# Fitting a nanobody to an antitoxin's Panacea domain

A lysine juts from one of the target's helices, placing a positive charge close to the glutamates of a neighboring stretch. The target is an antitoxin SocA-like Panacea domain-containing protein from Thermoprotei, possibly a single domain of it, and the binder is a nanobody.

Target sequence: MRDPCVVWFIAYKLNPNVSLNRLEDRLLLQKIGYMVQEILGYNLGYKFSWYSYGPYSRTLSRDLHAYETACIARGNMLDDRSLSQLVDRFTSIYVKAQSLCKDEPMARTLEIIASIHMLAKNTYPPSTDPVADLLRIKPYIRRTCAEEIERMLIEEGIIDRLGSDQVK

Starting nanobody: QVKLEESGGGLVQAGGSLRLSCAASGSTSRIRSMGWFRQAPGKEREFVADITLRSGRTYYADSVKGRFTIYRDNYKNTVYLQMNSLKPEDTAVYYCNARVRGSYYSYWGQGTQVTVSS

Co-folded model of the target and the binder:
């Protein structure tokens, strides 16, 4: 069962002016969806693939457009403890990452989080150096931001460092 | 099971200081980070500060950065929030939060009231 309204709900809490008319916001919505499902383990019912802008789901894009009005109306009336816990956890990860990348906009920070996670966990074969791979594809990303976010994700137990396995 | 016990809340005049404490007990070996959220009446709960227990790295919401300091005592599984230069907008119930690996769920304390009078 697909659940695009969770993505709209989180997006509006972060930025009430989010709009499908702007490419940056459409990409932001995709990164929110990826983080909720793949990092936080809340099943939204989407499949994400690596596209030129990182993790992306075409089905999520269609549902975000089709259900925008209904999701905004529903989100204003939601009283769900699971959703409250999800938002708290999402915000915690985002605020931590933002503190490590102080001069970057929210969209860039979420892009780095989602991209590093997908390269480490959801590509085949998994990357042994997700930061290096990310910088090769997207050289505009600051190396220090990507490294600090990767370290935070490892410390949080969100990703594992593949090259550090002691069994050889 | 993890239990969180908060203490240190109270009434203080603007510009004053308080120190909150949160002691974790039970199955604490799986806790990766501990921190604080707060909720003012009629508002949604918001992130305040967090500390990664193993590394000691700290994180702060912009609204408290420079005024609040989080630190840990790993021998007792206790974290502290030193709150300086308190403002009336800091008035809220402060909740201790402990996060374990692999879930968006976490453990919460009962909350401790902080009231800052002008």

Residues are numbered sequentially along each chain, not by an antibody scheme, which makes that lysine target Lys96. All structures and shifts in binding come from computation, not experiment. Every swap is in the binder, and each design is built on and compared with the current lead, the best so far.

## 1. Position 105

What does p.Tyr105Ile do, given that this CDR3 tyrosine only grazes target Ser82 and Gln85?

The design ranks far worse, and its position on the target is uncertain. Both neighbors are polar, so a purely hydrophobic side chain may suit them poorly. The starting nanobody remains the current lead.

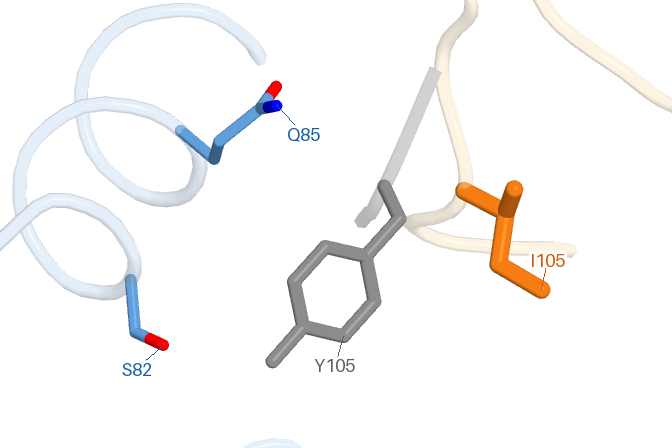
The p.Tyr105Ile swap beside target Ser82 and Gln85, with the old side chain gray, the new one orange and target residues blue. These views use one predicted model apiece and draw its polar contacts as dashes; the discussion ignores those that don't recur across predictions.

## 2. Positions 52 and 105

CDR2's Thr52 brushes target Glu155 and Glu156, much as Tyr105 brushes target Ser82 and Gln85. How does p.Thr52Ser + p.Tyr105Ile fare?

It ranks far worse, with no reliable binding geometry. Ile105 was already costly alone and could explain the drop, leaving the serine's part unclear.

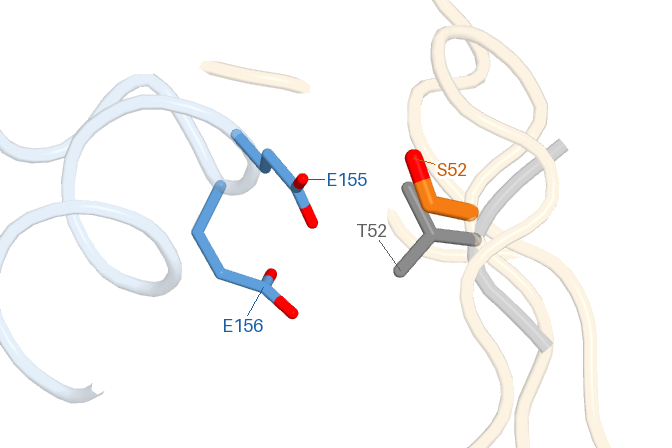
The p.Thr52Ser swap beside target Glu155 and Glu156.

## 3. Position 106

Ser106 in CDR3 makes only faint contact with target Gln85. What follows from p.Ser106Asp?

A far worse ranking follows, and no trustworthy complex emerges. The new carboxylate may be repelled by target Asp88, which lies against the binder's nearby Trp108.

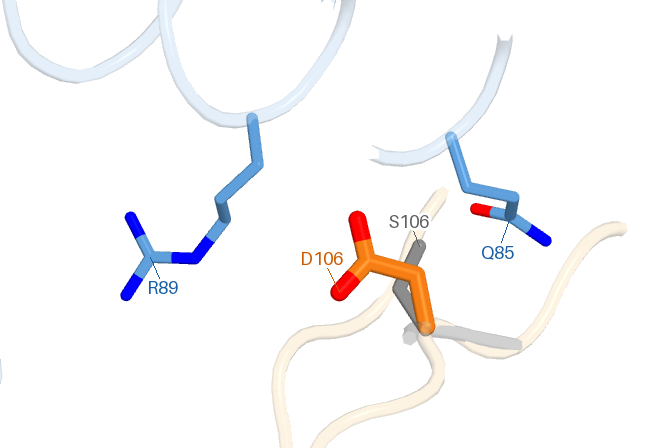
The p.Ser106Asp swap with target Gln85 and Arg89.

## 4. Position 52

What about p.Thr52Ser alone, which trims a methyl group from the residue skirting target Glu155 and Glu156?

This design ranks worse and cannot be placed with confidence. The threonine's faint contacts do not explain the loss.

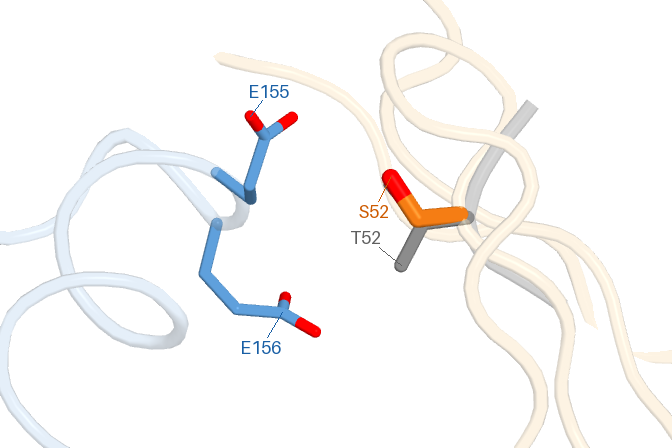
Target Glu155 and Glu156 around p.Thr52Ser.

## 5. Positions 33 and 101

CDR1's Ser33 lightly meets target Lys96 and Glu156, while CDR3's Arg101 forms a salt bridge with target Asp160. Where does p.Ser33Thr + p.Arg101Ser land?

It ranks far worse than the starting nanobody, with its interface unresolved. Serine has neither the charge nor the reach to keep the bridge, a plausible cause, although Thr33 may contribute.

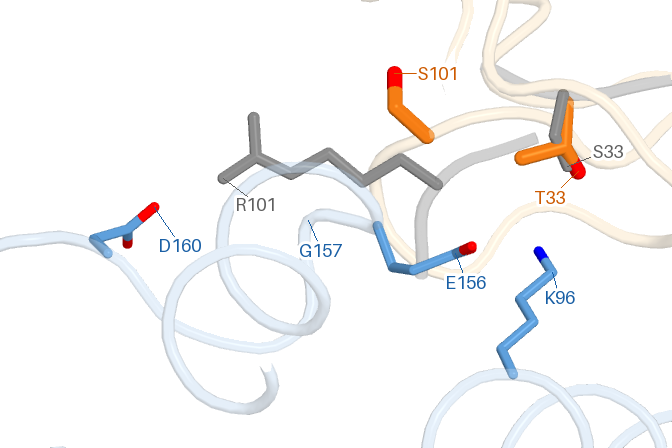
The p.Ser33Thr + p.Arg101Ser swaps with target Lys96, Glu156, Gly157 and Asp160.

## 6. Positions 52 and 99

CDR3's Arg99 forms a salt bridge with target Glu156 and hydrogen-bonds to its backbone, while lying against target Arg89 and near target Lys96, both positive. Thr52 grazes target Glu155 and Glu156. What comes of p.Thr52Ser + p.Arg99Trp?

The pair ranks far better and becomes the current lead. Trp99 rests against target Asp88, Arg89 and Ser92, while Ser52 just reaches target Glu155. Since Ser52 alone ranked worse, the gain points to tryptophan. Its broad, neutral ring probably adds packing while relieving repulsion between positive charges, outweighing the lost bridge.

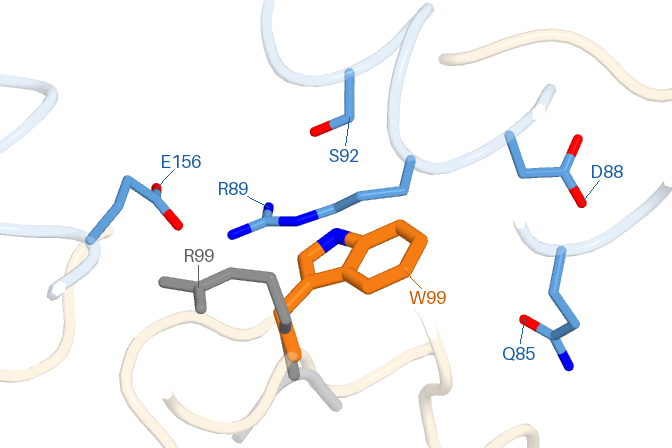
The p.Arg99Trp swap among target Gln85, Asp88, Arg89, Ser92 and Glu156.

## 7. Positions 55 and 57

In CDR2, Ser55 hydrogen-bonds to target Glu155, and Arg57 bridges target Glu148 and Glu155 while lying along target Arg151. How does p.Ser55Ala + p.Arg57Lys compare?

It ranks worse. Ala55 still meets target Glu155 but has no hydroxyl to offer, and Lys57 scarcely reaches target Leu100 and Glu155. Positive charge alone apparently cannot reproduce arginine's forked contacts, though either swap could carry the cost.

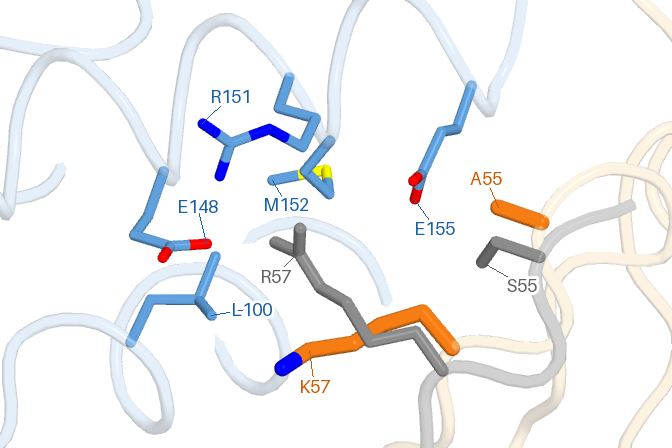
The p.Ser55Ala + p.Arg57Lys swaps with target Leu100, Glu148, Arg151 and Glu155.

## 8. Positions 57 and 99

Arg57 pairs with target Glu148 and Glu155, and Trp99 covers target Asp88, Arg89 and Ser92. What happens with p.Arg57His + p.Trp99Asp?

The ranking is far worse, and no dependable arrangement appears. Short, mostly neutral histidine is unlikely to keep the bridges, while aspartate gives up the ring and brings negative charge near target Asp88. Both may matter.

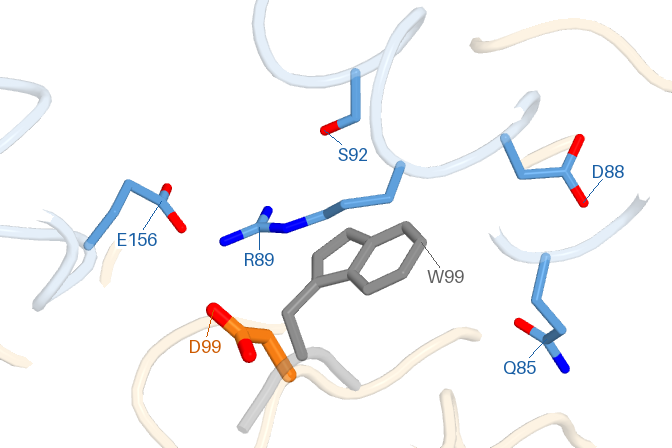
The p.Trp99Asp swap near target Asp88, Arg89, Ser92 and Glu156.

## 9. Positions 55 and 106

What is the effect of p.Ser55Arg + p.Ser106Met, replacing one serine hydrogen-bonded to target Glu155 and another that skims target Gln85?

This design ranks far worse. Arg55 lies against target Glu155 and Lys168, and Met106 against target Asp88 and Arg89. However, Arg57 loses its bridge to target Glu155, and the binder's Tyr104 leaves target Gln85 and Arg89. The longer side chains seem to gain their contacts by disturbing existing ones.

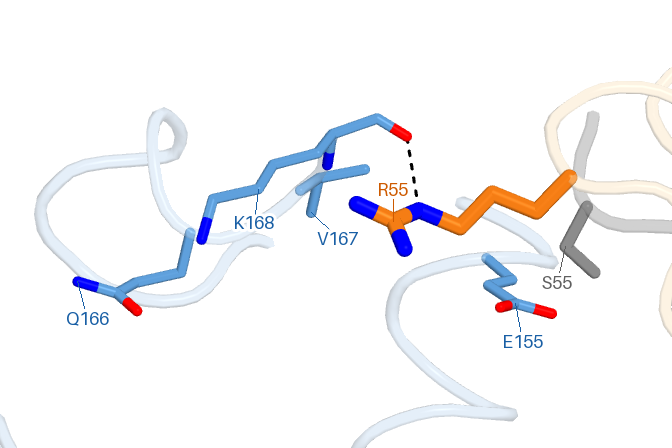
The p.Ser55Arg swap with target Glu155, Gln166, Val167 and Lys168.

## 10. Positions 59 and 105

CDR2's Tyr59 sits on target Lys96, Leu100 and Met152 and hydrogen-bonds to target Glu155. Tyr105 now leans on target Gln85. How does p.Tyr59Asn + p.Tyr105His rank?

Far worse, and without a settled placement. Asparagine is probably too small and polar to cover the leucine and methionine, but the histidine's share cannot be separated.

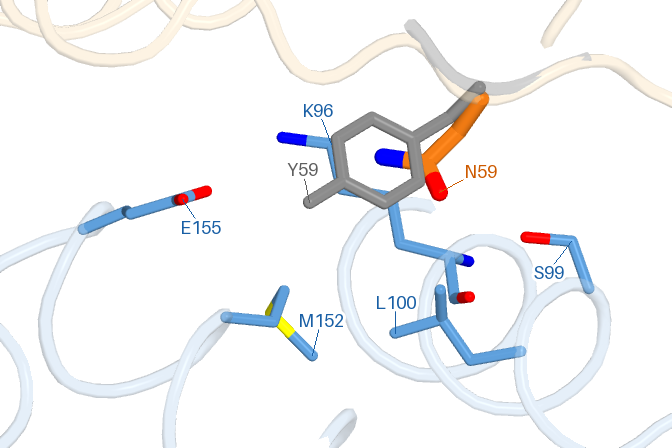
The p.Tyr59Asn swap among target Lys96, Ser99, Leu100, Met152 and Glu155.

## 11. Positions 55 and 99

With Ser55 hydrogen-bonded to target Glu155 and Trp99 against target Asp88, Arg89 and Ser92, what does p.Ser55Lys + p.Trp99Gln bring?

It ranks far worse, and its contacts are too uncertain to read. Glutamine lacks tryptophan's wide face, and lysine may be too long for position 55 despite its complementary charge. Neither is tested alone.

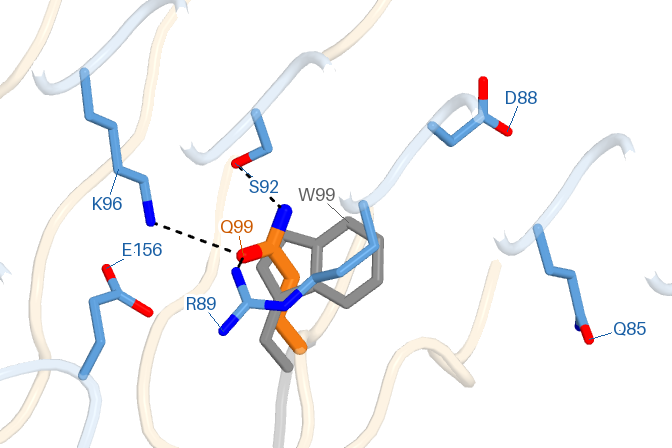
The p.Trp99Gln swap with target Asp88, Arg89, Ser92, Lys96 and Glu156.

## 12. Positions 50 and 101

CDR2's Asp50 forms a salt bridge with target Lys96, close to target Glu156. Arg101 touches target Gly157 and pairs with target Asp160. Where does p.Asp50Glu + p.Arg101Val stand?

It ranks far worse and yields no convincing complex. Valine cannot keep Arg101's bridge, and the longer acid may approach target Glu156 more closely. Either could be responsible.

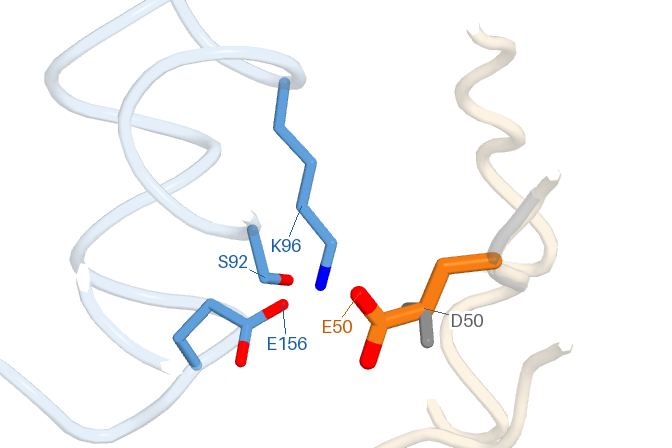
The p.Asp50Glu swap beside target Ser92, Lys96 and Glu156.

## 13. Position 57

What if p.Arg57Leu alone replaces the arginine that spans target Glu148 and Glu155 alongside target Arg151?

The result ranks worse. Leu57 touches target Glu155 but forms neither salt bridge. Ser52 gains a hydrogen bond to that glutamate, while Arg101 slips off target Gly157 and Tyr105 off target Gln85. Arginine's bridges appear worth the price of a positive neighbor.

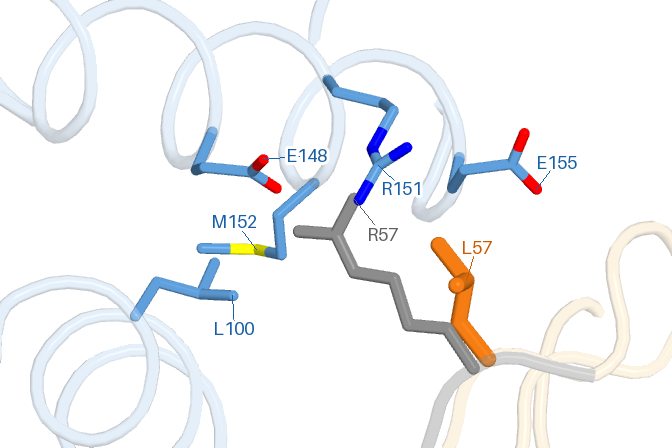
The p.Arg57Leu swap with target Leu100, Glu148, Arg151, Met152 and Glu155.

## 14. Positions 33 and 50

Ser33 lies at the fringe of target Lys96 and Glu156, and Asp50 pairs with the same lysine. How does p.Ser33Tyr + p.Asp50Tyr turn out?

It ranks far worse, leaving the binding geometry in doubt. Crowding by one or both rings is possible, as is a cost from the lost bridge, and this design cannot distinguish them.

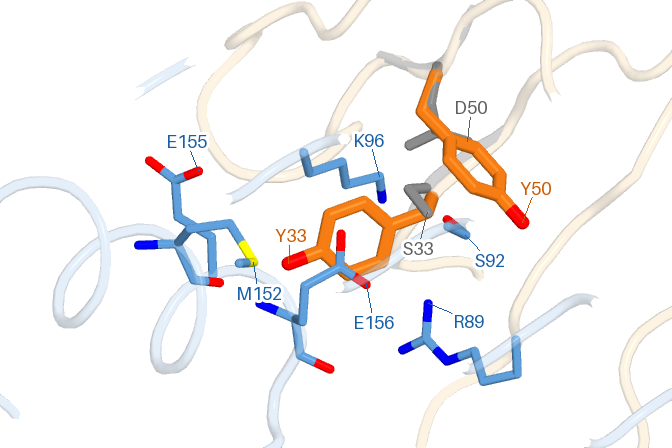
The p.Ser33Tyr + p.Asp50Tyr swaps near target Ser92, Lys96, Glu155 and Glu156.

## 15. Positions 54 and 105

CDR2's Arg54 has no consistent partner on the target, while Tyr105 rests on target Gln85. What does p.Arg54Ser + p.Tyr105Arg do?

It ranks better, and both swaps join the current lead. Ser54 brushes target Glu155, and Arg105 hydrogen-bonds to target Ser82. A long side chain with a polar tip may suit this polar edge, though the gain could also come from position 54.

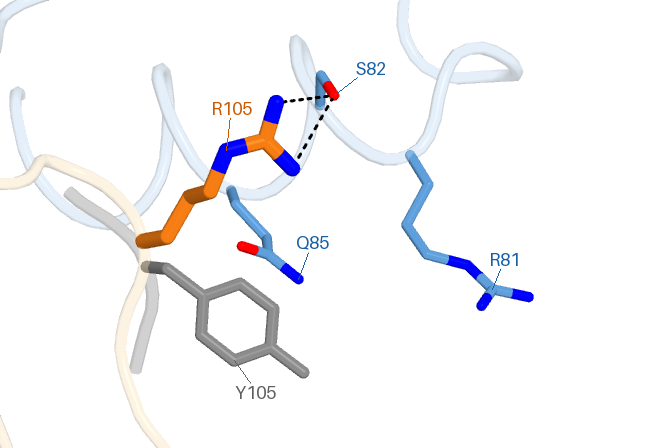
The p.Tyr105Arg swap with target Arg81, Ser82 and Gln85.

## 16. Position 50

Asp50 still bridges to target Lys96 near the like charge of target Glu156. How does p.Asp50Tyr fare by itself?

This design ranks better and takes over as the current lead. Tyr50 fits against target Ser92, Val95 and Lys96, hydrogen-bonding to the serine. Arg57 adds contact with target Leu100 and Met152. In the binder's framework, Phe37 shifts from target Asp88 to target Thr91, Arg45 loses its bridge to target Asp88, and Phe47 leaves target Ser92.

Broader packing and less repulsion probably outweigh the lost bridges. This casts suspicion on Tyr33 in design 14, although positions 54 and 105 also differed there.

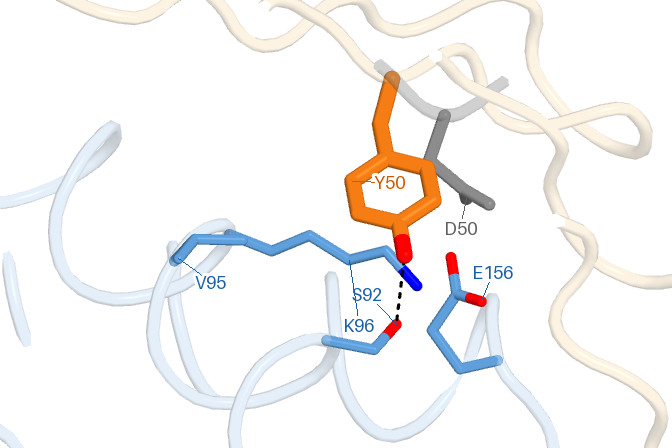
The p.Asp50Tyr swap among target Ser92, Val95, Lys96 and Glu156.

## 17. Positions 52 and 106

Ser52 grazes target Glu155 and Glu156. Ser106 now touches target Asp88 and makes a backbone hydrogen bond to target Gln85. What results from p.Ser52Thr + p.Ser106Asp?

The design ranks far worse and has no reliable placement, so neither swap is kept. As in design 3, an acid beside target Asp88 is a likely cause, though the restored threonine may play a part.

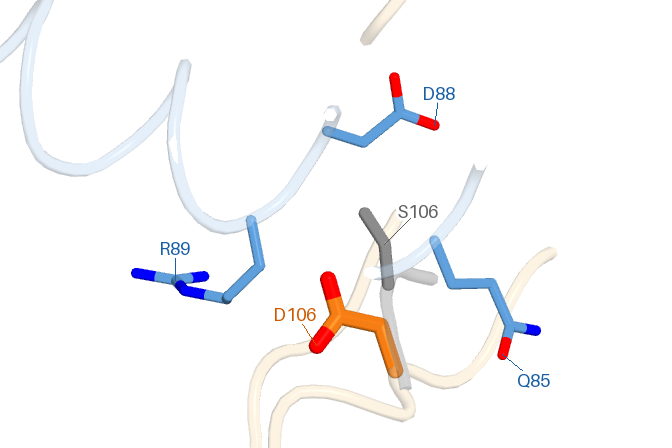
The p.Ser106Asp swap beside target Gln85, Asp88 and Arg89.

## What does this target want from a binder?

Design 16 is the best overall and ranks far better than the start. It carries p.Asp50Tyr + p.Thr52Ser + p.Arg54Ser + p.Arg99Trp + p.Tyr105Arg.

Final sequence: QVKLEESGGGLVQAGGSLRLSCAASGSTSRIRSMGWFRQAPGKEREFVAYISLSSGRTYYADSVKGRFTIYRDNYKNTVYLQMNSLKPEDTAVYYCNAWVRGSYRSYWGQGTQVTVSS

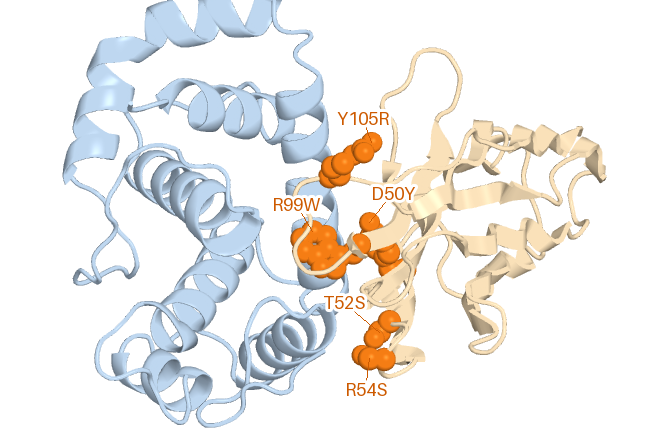
The final complex, with the target pale blue, the binder pale orange and side chains that differ from the start as orange spheres.

The predictions favor neutral aromatic rings around target Lys96, where mixed charges can give a charged side chain both a partner and a repelling neighbor. In the final model, Trp99 nestles among target Leu40, Arg89, Ser92, Ile93, Glu156 and Ile158. Tyr50 and Tyr59 both meet the lysine, the first also covering target Val95 and the second target Leu100 and Met152.

Around these rings, the predictions favor Arg57 for target Glu148 and Glu155. Less certainly, because the evidence involves paired swaps, they favor Arg101 for target Asp160, small serines at 33, 55 and 106, and a polar tip at 105.

They argue against an acid at 106, isoleucine at 105, leucine at 57, and combinations that remove the ring at 59 or 99 or lengthen the side chain at 55. Even a position with only faint contact can carry a large predicted cost when changed.